Minibinder variants against peroxiredoxin

The target is peroxiredoxin: MPVKVGDRAPDFSLPDQDRNIRKLSDYRGKKVVLAFFPGAFTSVCTKEMCTFRDSLSQFSKLNAEVIGISVNDPFTLKAFAEHNKLGFTLLSDYSREVSKRYSGVHEDFLGMKGYSVAKRSVFIVDRDGVVRYAWISEDPAKEPDYREVEEALVKIS

The starting minibinder is: GLDLNKRPEVTVNIKDINGEPVEVTALIYFDPWGDEYLAVVFVPIEYLERVSSLEEYEQVRDEIIEWLDENGYDAEILEMQPGSLLFLIRKQ

Here is the predicted structure of the unmutated complex.
């Protein structure tokens, strides 16, 4: 069952693009925007991550950290972040375990048998680790509503 | 030799689904991995429509393997991902 509003966000430990291990529980005391995406260097994912990049000062004013999560390895994520000048943490869910627990995955993505990827989704976790916003798309080409995400963040103290 | 601290642009010629020639520029990022390197190869967004199928992407993979061989590196594909290719490379 996917993560929903009101749940205590399941903790995880994942490597970032520089291969440093990051835990969700390390972000207690801050609001966290978890943006799961199907894959680095695809057009919709690039647009999404660049939109979050362009909004970073607004998220910072709201005391929110942005974290992107995909099934890509850390090396691909590092190249992706460097190429697009992304100023936020990307986490590698290479095992798919966190993606399956949070939003589920698309199986056999783009006809690649056995290759599963995170469903595009956005979760906001409050300072105490409780999910306050959840959006999951069954359509890999559908972008989140960025205004809706910001409005949800404003409502969290 | 190949300078692994740089991000080369490699122009390859492939054939689209209709058999027509298409010129595509790929970017390569290198990252150390033990005694070897990893190479992340992707097609910039302005060329993505020209590499729209798995078959076209496999051609890019094969051209990059050849280019690395010509530059003194053996390449093993580790991941063939939507939007990028990940290789383990080692000096010949």
């Amino acid at each position: 069952m996917p993560v929903k509003v009101g749940d205590r966000a399941p903790d995880f430990s994942l490597p970032d693009q520089d291969r440093n291990i990051r835990k969700l529980s390390d972000y207690r005391g801050k609001k966290v925007v978890l943006a799961f995406f199907p894959g680095a260097f695809t057009s919709v994912c690039t647009k999404e991550m660049c939109t979050f990049r362009d909004s970073l000062s607004q998220f910072s004013k709201l005391n929110a950290e942005v974290i992107g999560i995909s099934v890509n390895d850390p090396f691909t994520l590092k190249a992706f972040a460097e190429h697009n000048k992304l100023g936020f943490t990307l986490l590698s869910d290479y095992s798919r375990e966190v993606s399956k627990r949070y939003s589920g995955v698309h199986e056999d993505f783009l006809g690649m048998k056995g290759y599963s990827v995170a469903k595009r989704s956005v979760f906001i976790v409050d300072r105490d680790g409780v999910v306050r916003y959840a959006w999951i798309s069954e359509d890999p080409a559908k972008e989140p509503d960025y205004r809706e995400v910001e409005e949800a963040l404003v409502k969290i103290s | 030799g190949l300078d692994l601290n740089k991000r080369p642009e490699v122009t390859v010629n492939i054939k689209d689904i209709n058999g027509e020639p298409v010129e595509v520029t790929a970017l390569i990022y290198f990252d150390p991995w033990g005694d070897e390197y990893l190479a992340v190869v992707f097609v910039p967004i302005e060329y993505l429509e020209r590499v729209s199928s798995l078959e076209e992407y496999e051609q890019v993979r094969d051209e990059i393997i050849e280019w690395l061989d010509e530059n003194g590196y053996d390449a093993e594909i580790l991941e063939m991902q939507p939007g990028s290719l990940l290789f383990l490379i080692r000096k010949q």

Every structure and outcome here is a computed prediction, unconfirmed by experiment.

1. The first candidate changes tyrosine 29 and phenylalanine 42, both on binder strands, to leucine. Tyr29 lies against the target's helical Ala79, Glu82 and His83, hydrogen bonding to the histidine, while Phe42 touches target Phe41 and His83. The pair is worth a look, because it is predicted to impair binding. Leu42 keeps both partners, but Leu29 retains only packing against His83, so poorer coverage of the target helix is a likely cause. The starting sequence remains the working design.

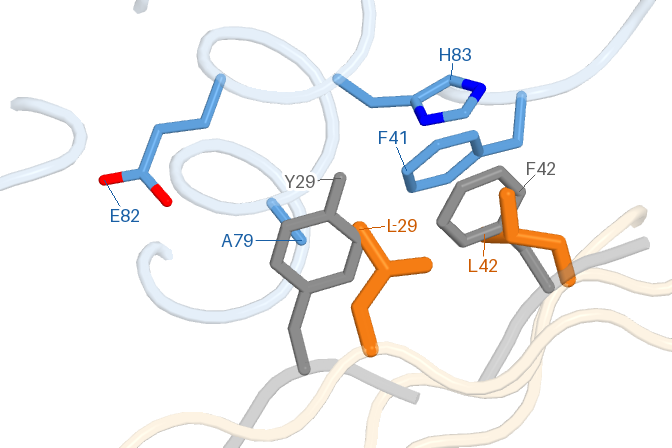
Tyrosine 29 and phenylalanine 42 to leucine, with old side chains gray, new ones orange, and target Phe41, Ala79, Glu82 and His83 blue. These views use one predicted model apiece and draw its polar contacts as dashes; some don't hold up in repeat predictions, and the text doesn't count them.

2. Glutamine 81 to histidine alters a strand residue that hydrogen bonds to target Asn72, Asp73 and Thr76. This one is flagged as probably binding far more loosely than the working design. No reliable bound arrangement emerges. Presumably a rigid ring cannot reproduce the reach and bonding geometry of the flexible amide.

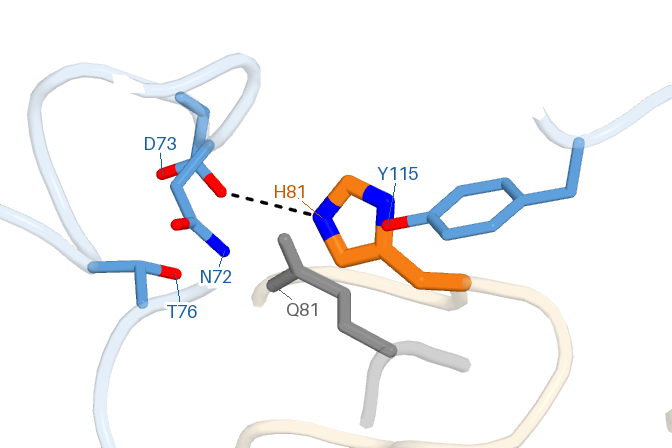
Glutamine 81 to histidine, beside target Asn72, Asp73, Thr76 and Tyr115.

3. Asparagine 5 to glutamate comes with tryptophan 33 to phenylalanine. The binder's loop residue Asn5 has no consistent partner, whereas Trp33 rests on target Arg19 and Phe75. The combination is predicted to be strongly unfavorable for binding. The binder can no longer be placed with confidence. Shrinking the ring may be responsible, although the added charge could also contribute.

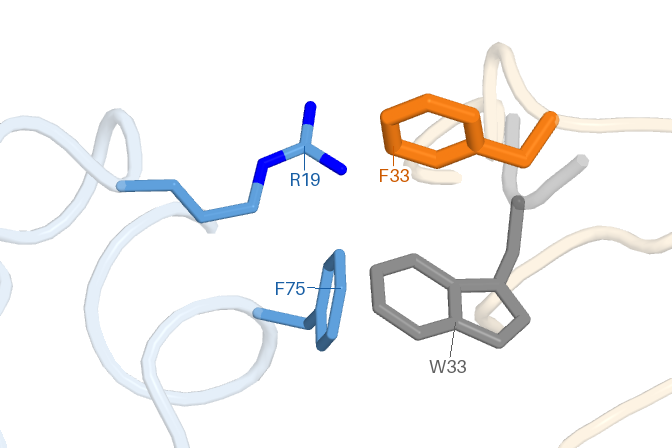
Tryptophan 33 to phenylalanine, laid onto the earlier design's pose, with target Arg19 and Phe75.

4. Arginine 7 to glutamate reverses the charge of a loop residue that forms a salt bridge with target Glu82. Relative to the working design, it makes the predicted interaction much weaker. The modelled complex is too uncertain to read for contacts, but repulsion between the two carboxylates is a reasonable explanation.

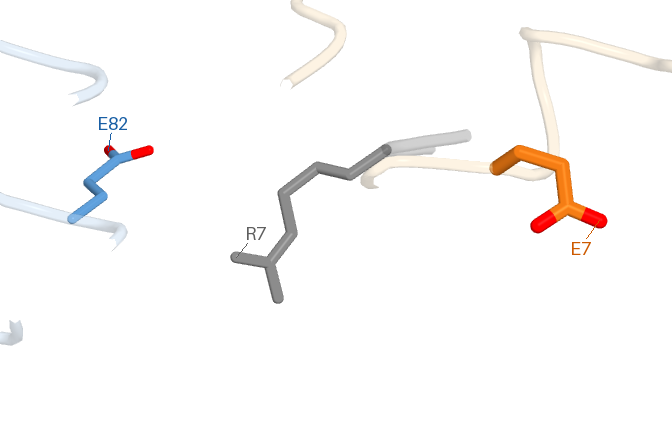
Arginine 7 to glutamate, with target Glu82.

5. Arginine 7 to aspartate replaces the same partner of target Glu82 with a shorter acid. It merits attention because it severely impairs computed binding. Asp7 makes no lasting contact, binder Tyr29 lets go of target His83, and binder Asp31 loses its salt bridge to target Lys78. Despite new contacts with target Ala79 and His83, a negative charge here seems to unsettle the fit along the helix.

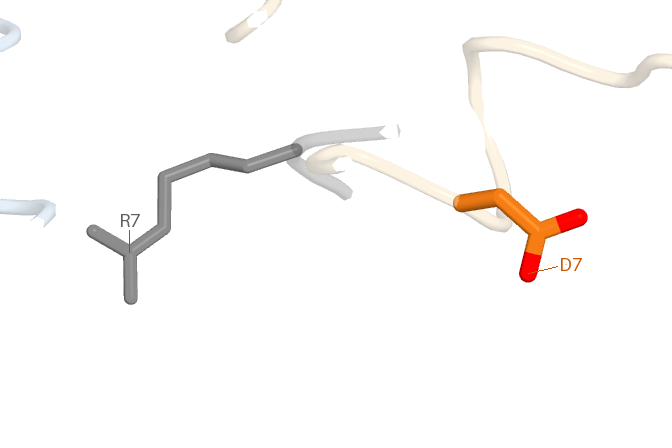
Arginine 7 to aspartate, with the old binder laid onto the new pose and no target residue near enough to draw.

6. This candidate combines valine 40 to tyrosine with proline 82 to phenylalanine. Val40 sits on a strand against target Phe75, Thr76 and Ala79, and Pro82 nestles among the target's loop residues Phe109, Leu110, Met112 and Tyr115. The prediction flags the pair as probably far looser than the working design. It yields no dependable pose, and either aromatic ring could be too large for the space it inherits.

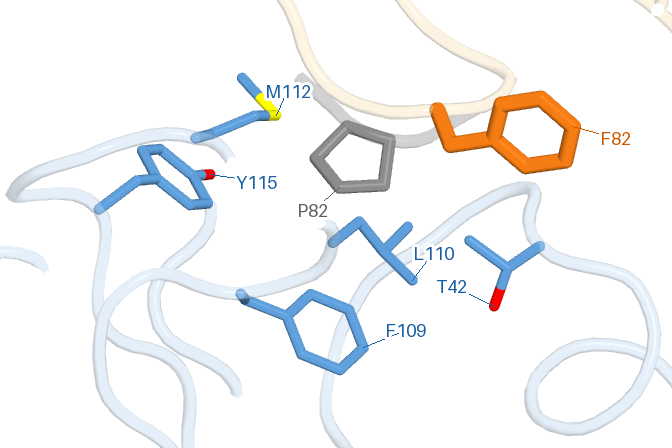
Proline 82 to phenylalanine, laid onto the earlier pose, with target Thr42, Phe109, Leu110, Met112 and Tyr115.

7. Tyrosine 29 to methionine and phenylalanine 42 to threonine remove two rings that together cover target Phe41, Ala79, Glu82 and His83. The change is computed to be highly unfavorable for binding. Met29 touches only Ala79 and binder Thr42 only Phe41, while binder Glu79 parts from target Tyr94. Neither mutated position now reaches His83, which may explain why this pair fares worse than the two leucines.

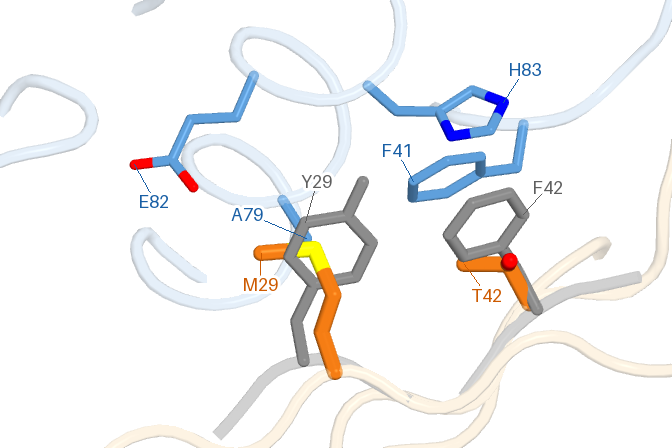
Tyrosine 29 to methionine and phenylalanine 42 to threonine, with target Phe41, Ala79, Glu82 and His83.

8. Isoleucine 45 to tyrosine is paired with leucine 86 to arginine. Ile45, on the binder's first helix, meets target Ser43 and Thr46, and Leu86, on a strand, just grazes target Asp73, Phe75 and Thr76. Against the working design, the modelled interaction becomes far weaker. The binder's position is left unresolved. Crowding by the tyrosine and a charge beside the Phe75 ring are both plausible causes.

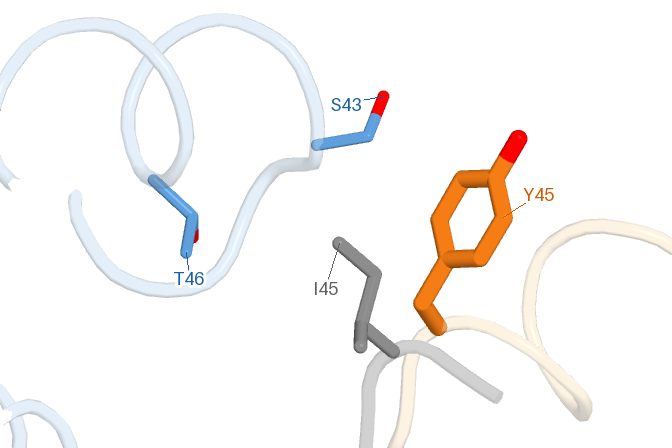
Isoleucine 45 to tyrosine, laid onto the earlier pose, with target Ser43 and Thr46.

9. Valine 40 to isoleucine and leucine 86 to aspartate affect one patch, since Val40 contacts target Phe75, Thr76 and Ala79 and Leu86 brushes target Asp73, Phe75 and Thr76. The pair is notable because it is expected to impair binding greatly. No trustworthy complex results. The new carboxylate may repel Asp73, and the extra carbon at binder position 40 may crowd the helix.

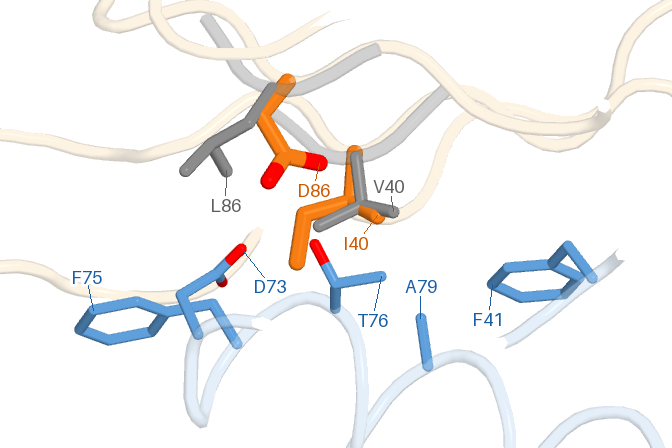
Valine 40 to isoleucine and leucine 86 to aspartate, laid onto the earlier pose, with target Phe41, Asp73, Phe75, Thr76 and Ala79.

10. Leucine 48 to glutamate changes a residue on the binder's first helix that leans on target Ser43. It is flagged as probably far tighter in predicted binding, and it becomes the working design. Glu48 hydrogen bonds to Ser43, and binder Gln81 trades its hydrogen bond to target Asp73 for one to target Tyr115. The gain likely comes from giving the serine hydroxyl a polar partner, which leucine cannot provide.

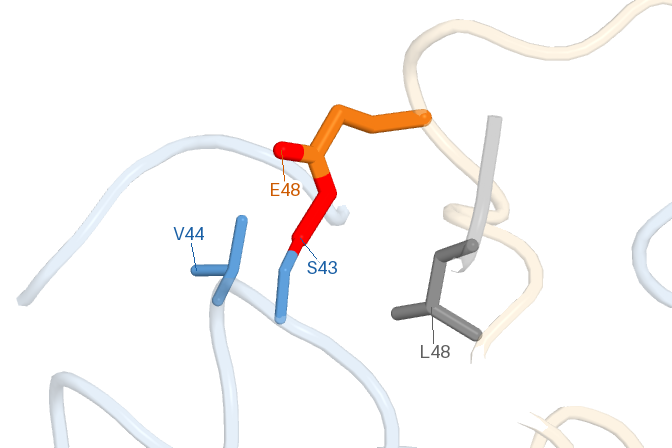
Leucine 48 to glutamate, with the old binder laid onto the new pose, beside target Ser43 and Val44.

11. Glutamate 79 and glutamine 81, on the same strand, both change to arginine. Glu79 packs against and hydrogen bonds to target Tyr94, while Gln81 bonds to target Asn72, Thr76 and Tyr115. The double mutation is predicted to be very unfavorable for binding. There is no convincing docked structure to inspect, but two long cations probably fit poorly into this polar network.

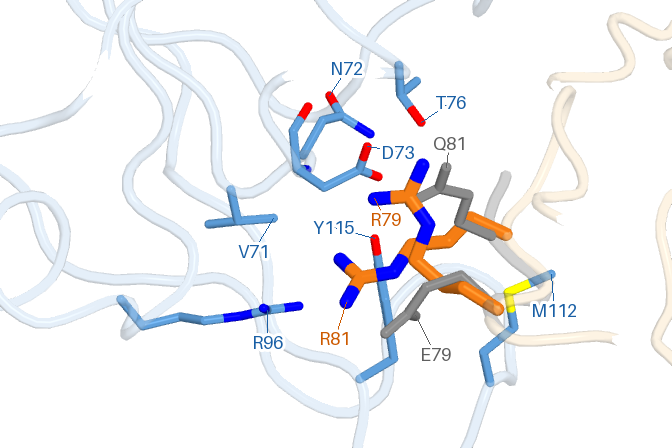
Glutamate 79 and glutamine 81 to arginine, laid onto the earlier pose, with target residues including Asn72, Asp73, Thr76, Arg96 and Tyr115.

12. Arginine 7 to threonine replaces the salt-bridge partner of target Glu82, and glutamate 46 to aspartate shortens a helix residue with no regular target contact. Relative to the working design, the computed interaction is neither stronger nor weaker, and neither mutation is kept. Neither new residue engages the target. The salt bridge therefore looks dispensable, suggesting that the acids at position 7 suffer mainly from their negative charge.

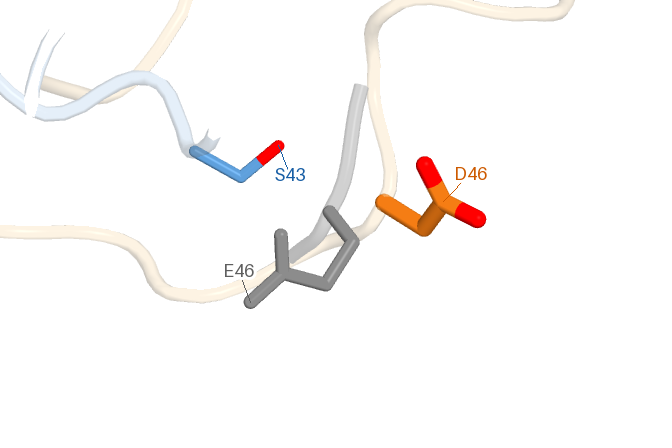
Glutamate 46 to aspartate, with target Ser43.

13. Leucine 38 to methionine accompanies leucine 86 to lysine. Leu38 lies against target Phe75, and Leu86 lightly touches that ring and target Asp73. This candidate is instructive because it sharply impairs predicted binding. Met38 still meets Phe75, and Lys86 even forms a salt bridge with Asp73. However, binder Glu79 loses target Tyr94 and ends up near the like-charged Asp73, which may cost more than the new bridge returns.

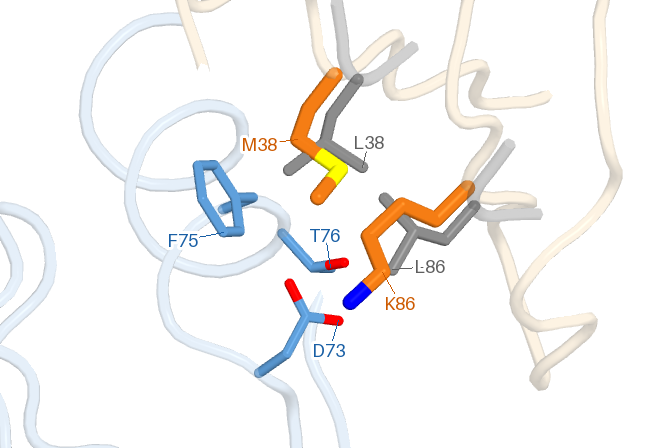
Leucine 38 to methionine and leucine 86 to lysine, with target Asp73, Phe75 and Thr76.

14. Phenylalanine 42 to leucine is joined by leucine 86 to glutamine. Phe42 contacts target Phe41 and His83, and Leu86 skims target Asp73 and Phe75. The prediction marks this as probably much looser than the working design. Leu42 keeps its partners and adds target Ala79, and Gln86 hydrogen bonds to Asp73, but some packing on target Arg19, Phe75 and Thr76 disappears elsewhere. A polar residue at 86 is again a suspect, though it is never tested alone.

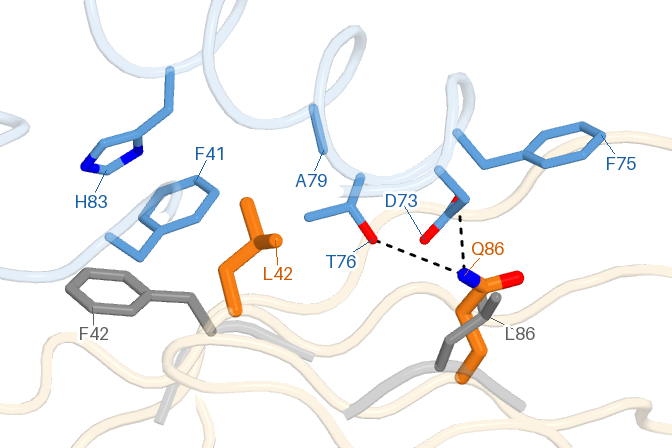
Phenylalanine 42 to leucine and leucine 86 to glutamine, with target Phe41, Asp73, Phe75, Thr76, Ala79 and His83.

15. Proline 32 to lysine and methionine 80 to isoleucine both fall on strands. Pro32 has no persistent target contact, and Met80 only just reaches target Met112. The pair is predicted to be favorable for binding, and both mutations enter the working design. Lys32 grazes target Arg19, Ile80 brushes target Met112 and Tyr115, and binder Glu48 adds packing and a backbone hydrogen bond with target Ser43. The direct contacts are too light to explain much, so the new residues may simply support the strands better.

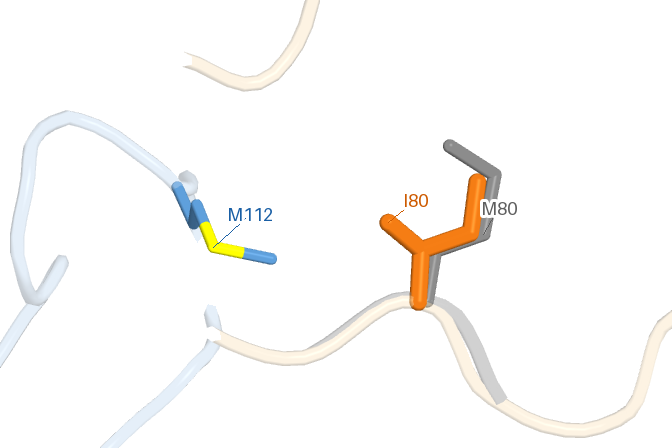
Methionine 80 to isoleucine, with target Met112.

16. Valine 40 to tyrosine now appears alone, at the position facing target Phe75, Thr76 and Ala79. Compared with the working design, it makes the expected interaction far weaker. Again the binder finds no well-defined seat. Tyrosine is enough to do this by itself, most likely because the strand runs too close to the target helix to admit a ring.

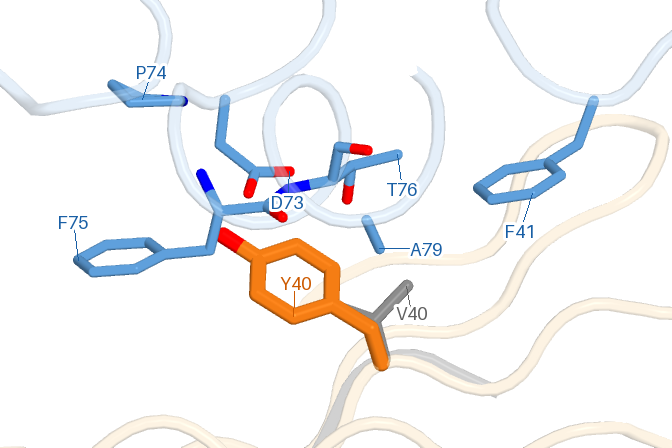
Valine 40 to tyrosine, laid onto the earlier pose, with target residues including Phe41, Phe75, Thr76 and Ala79.

17. Tyrosine 29 to phenylalanine removes the hydroxyl from the residue that covers target Ala79, Glu82 and His83 and hydrogen bonds to the histidine. It is worth noting because it leaves predicted binding about where it is, so the working design keeps tyrosine. Phe29 loses the hydrogen bond but holds all three packing partners and adds target Phe41. The ring appears to matter more than its hydroxyl.

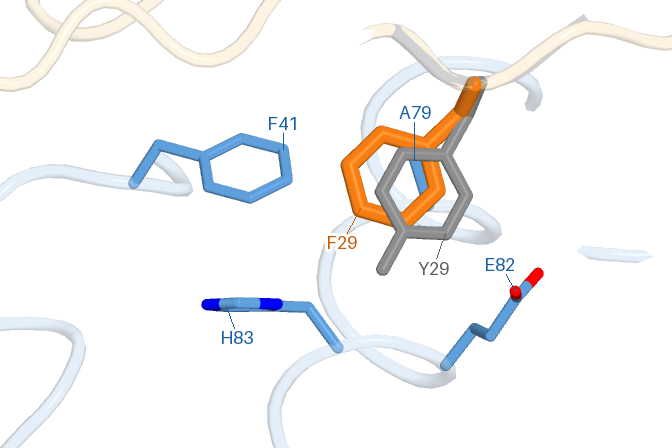
Tyrosine 29 to phenylalanine, with target Phe41, Ala79, Glu82 and His83.

18. Leucine 38 and phenylalanine 42, on one strand, both change to valine. Leu38 rests on target Phe75, and Phe42 on target Phe41 and His83. The pair is flagged as probably tighter in modelled binding than the working design, and both mutations are kept. Val38 retains Phe75 and Val42 retains only Phe41, while binder Ile45 and Tyr57 pick up target Thr46 and Met112, respectively. Compact, strand-favoring valines may let the surfaces settle together, though neither can be credited separately.

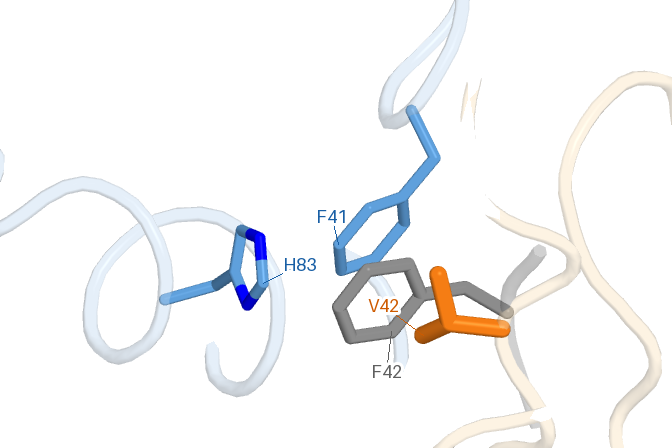
Phenylalanine 42 to valine, with target Phe41 and His83.

The best design overall is candidate 18, which is predicted to bind far better than the start. It carries proline 32 to lysine, leucine 38 to valine, phenylalanine 42 to valine, leucine 48 to glutamate and methionine 80 to isoleucine.

Its sequence is: GLDLNKRPEVTVNIKDINGEPVEVTALIYFDKWGDEYVAVVVVPIEYEERVSSLEEYEQVRDEIIEWLDENGYDAEILEIQPGSLLFLIRKQ

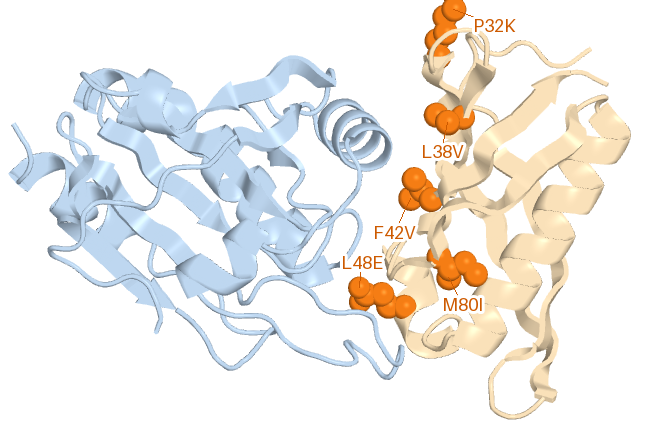
The whole final complex, with the target pale blue, the binder pale orange and the side chains that differ from the start as orange spheres.

Against this target, the predictions favor a compact hydrophobic center with polar partners around it. Valines at binder positions 38, 40 and 42 cover target Phe41, Phe75, Thr76 and Ala79, and binder Trp33 and Leu86 add to the packing around Phe75. Position 29 does best with an aromatic ring, either tyrosine or phenylalanine, against target Ala79, Glu82 and His83. Binder Pro82 sits among the target's hydrophobic loop residues, and binder Ile45 lies against target Thr42, Ser43 and Thr46.

Among the polar positions, the clearest predicted preferences are glutamate at 48, bonding to target Ser43, and glutamine at 81, bonding to target Asn72, Thr76 and Tyr115. The best design also pairs binder Asp31 with target Lys78 and binder Glu79 with target Tyr94, though neither is probed alone. Binder Lys32 and Ile80 are favored as a pair, as are the valines at 38 and 42.

The predictions argue against an acid at binder position 7, tyrosine at 40 and histidine at 81. On the less direct evidence of paired mutations, they also disfavor losing the ring at 29, shrinking it at 33, placing large aromatics at 45 or 82, and putting arginines at 79 and 81. The same goes for charged or polar residues at 86, even when they gain a bond to target Asp73.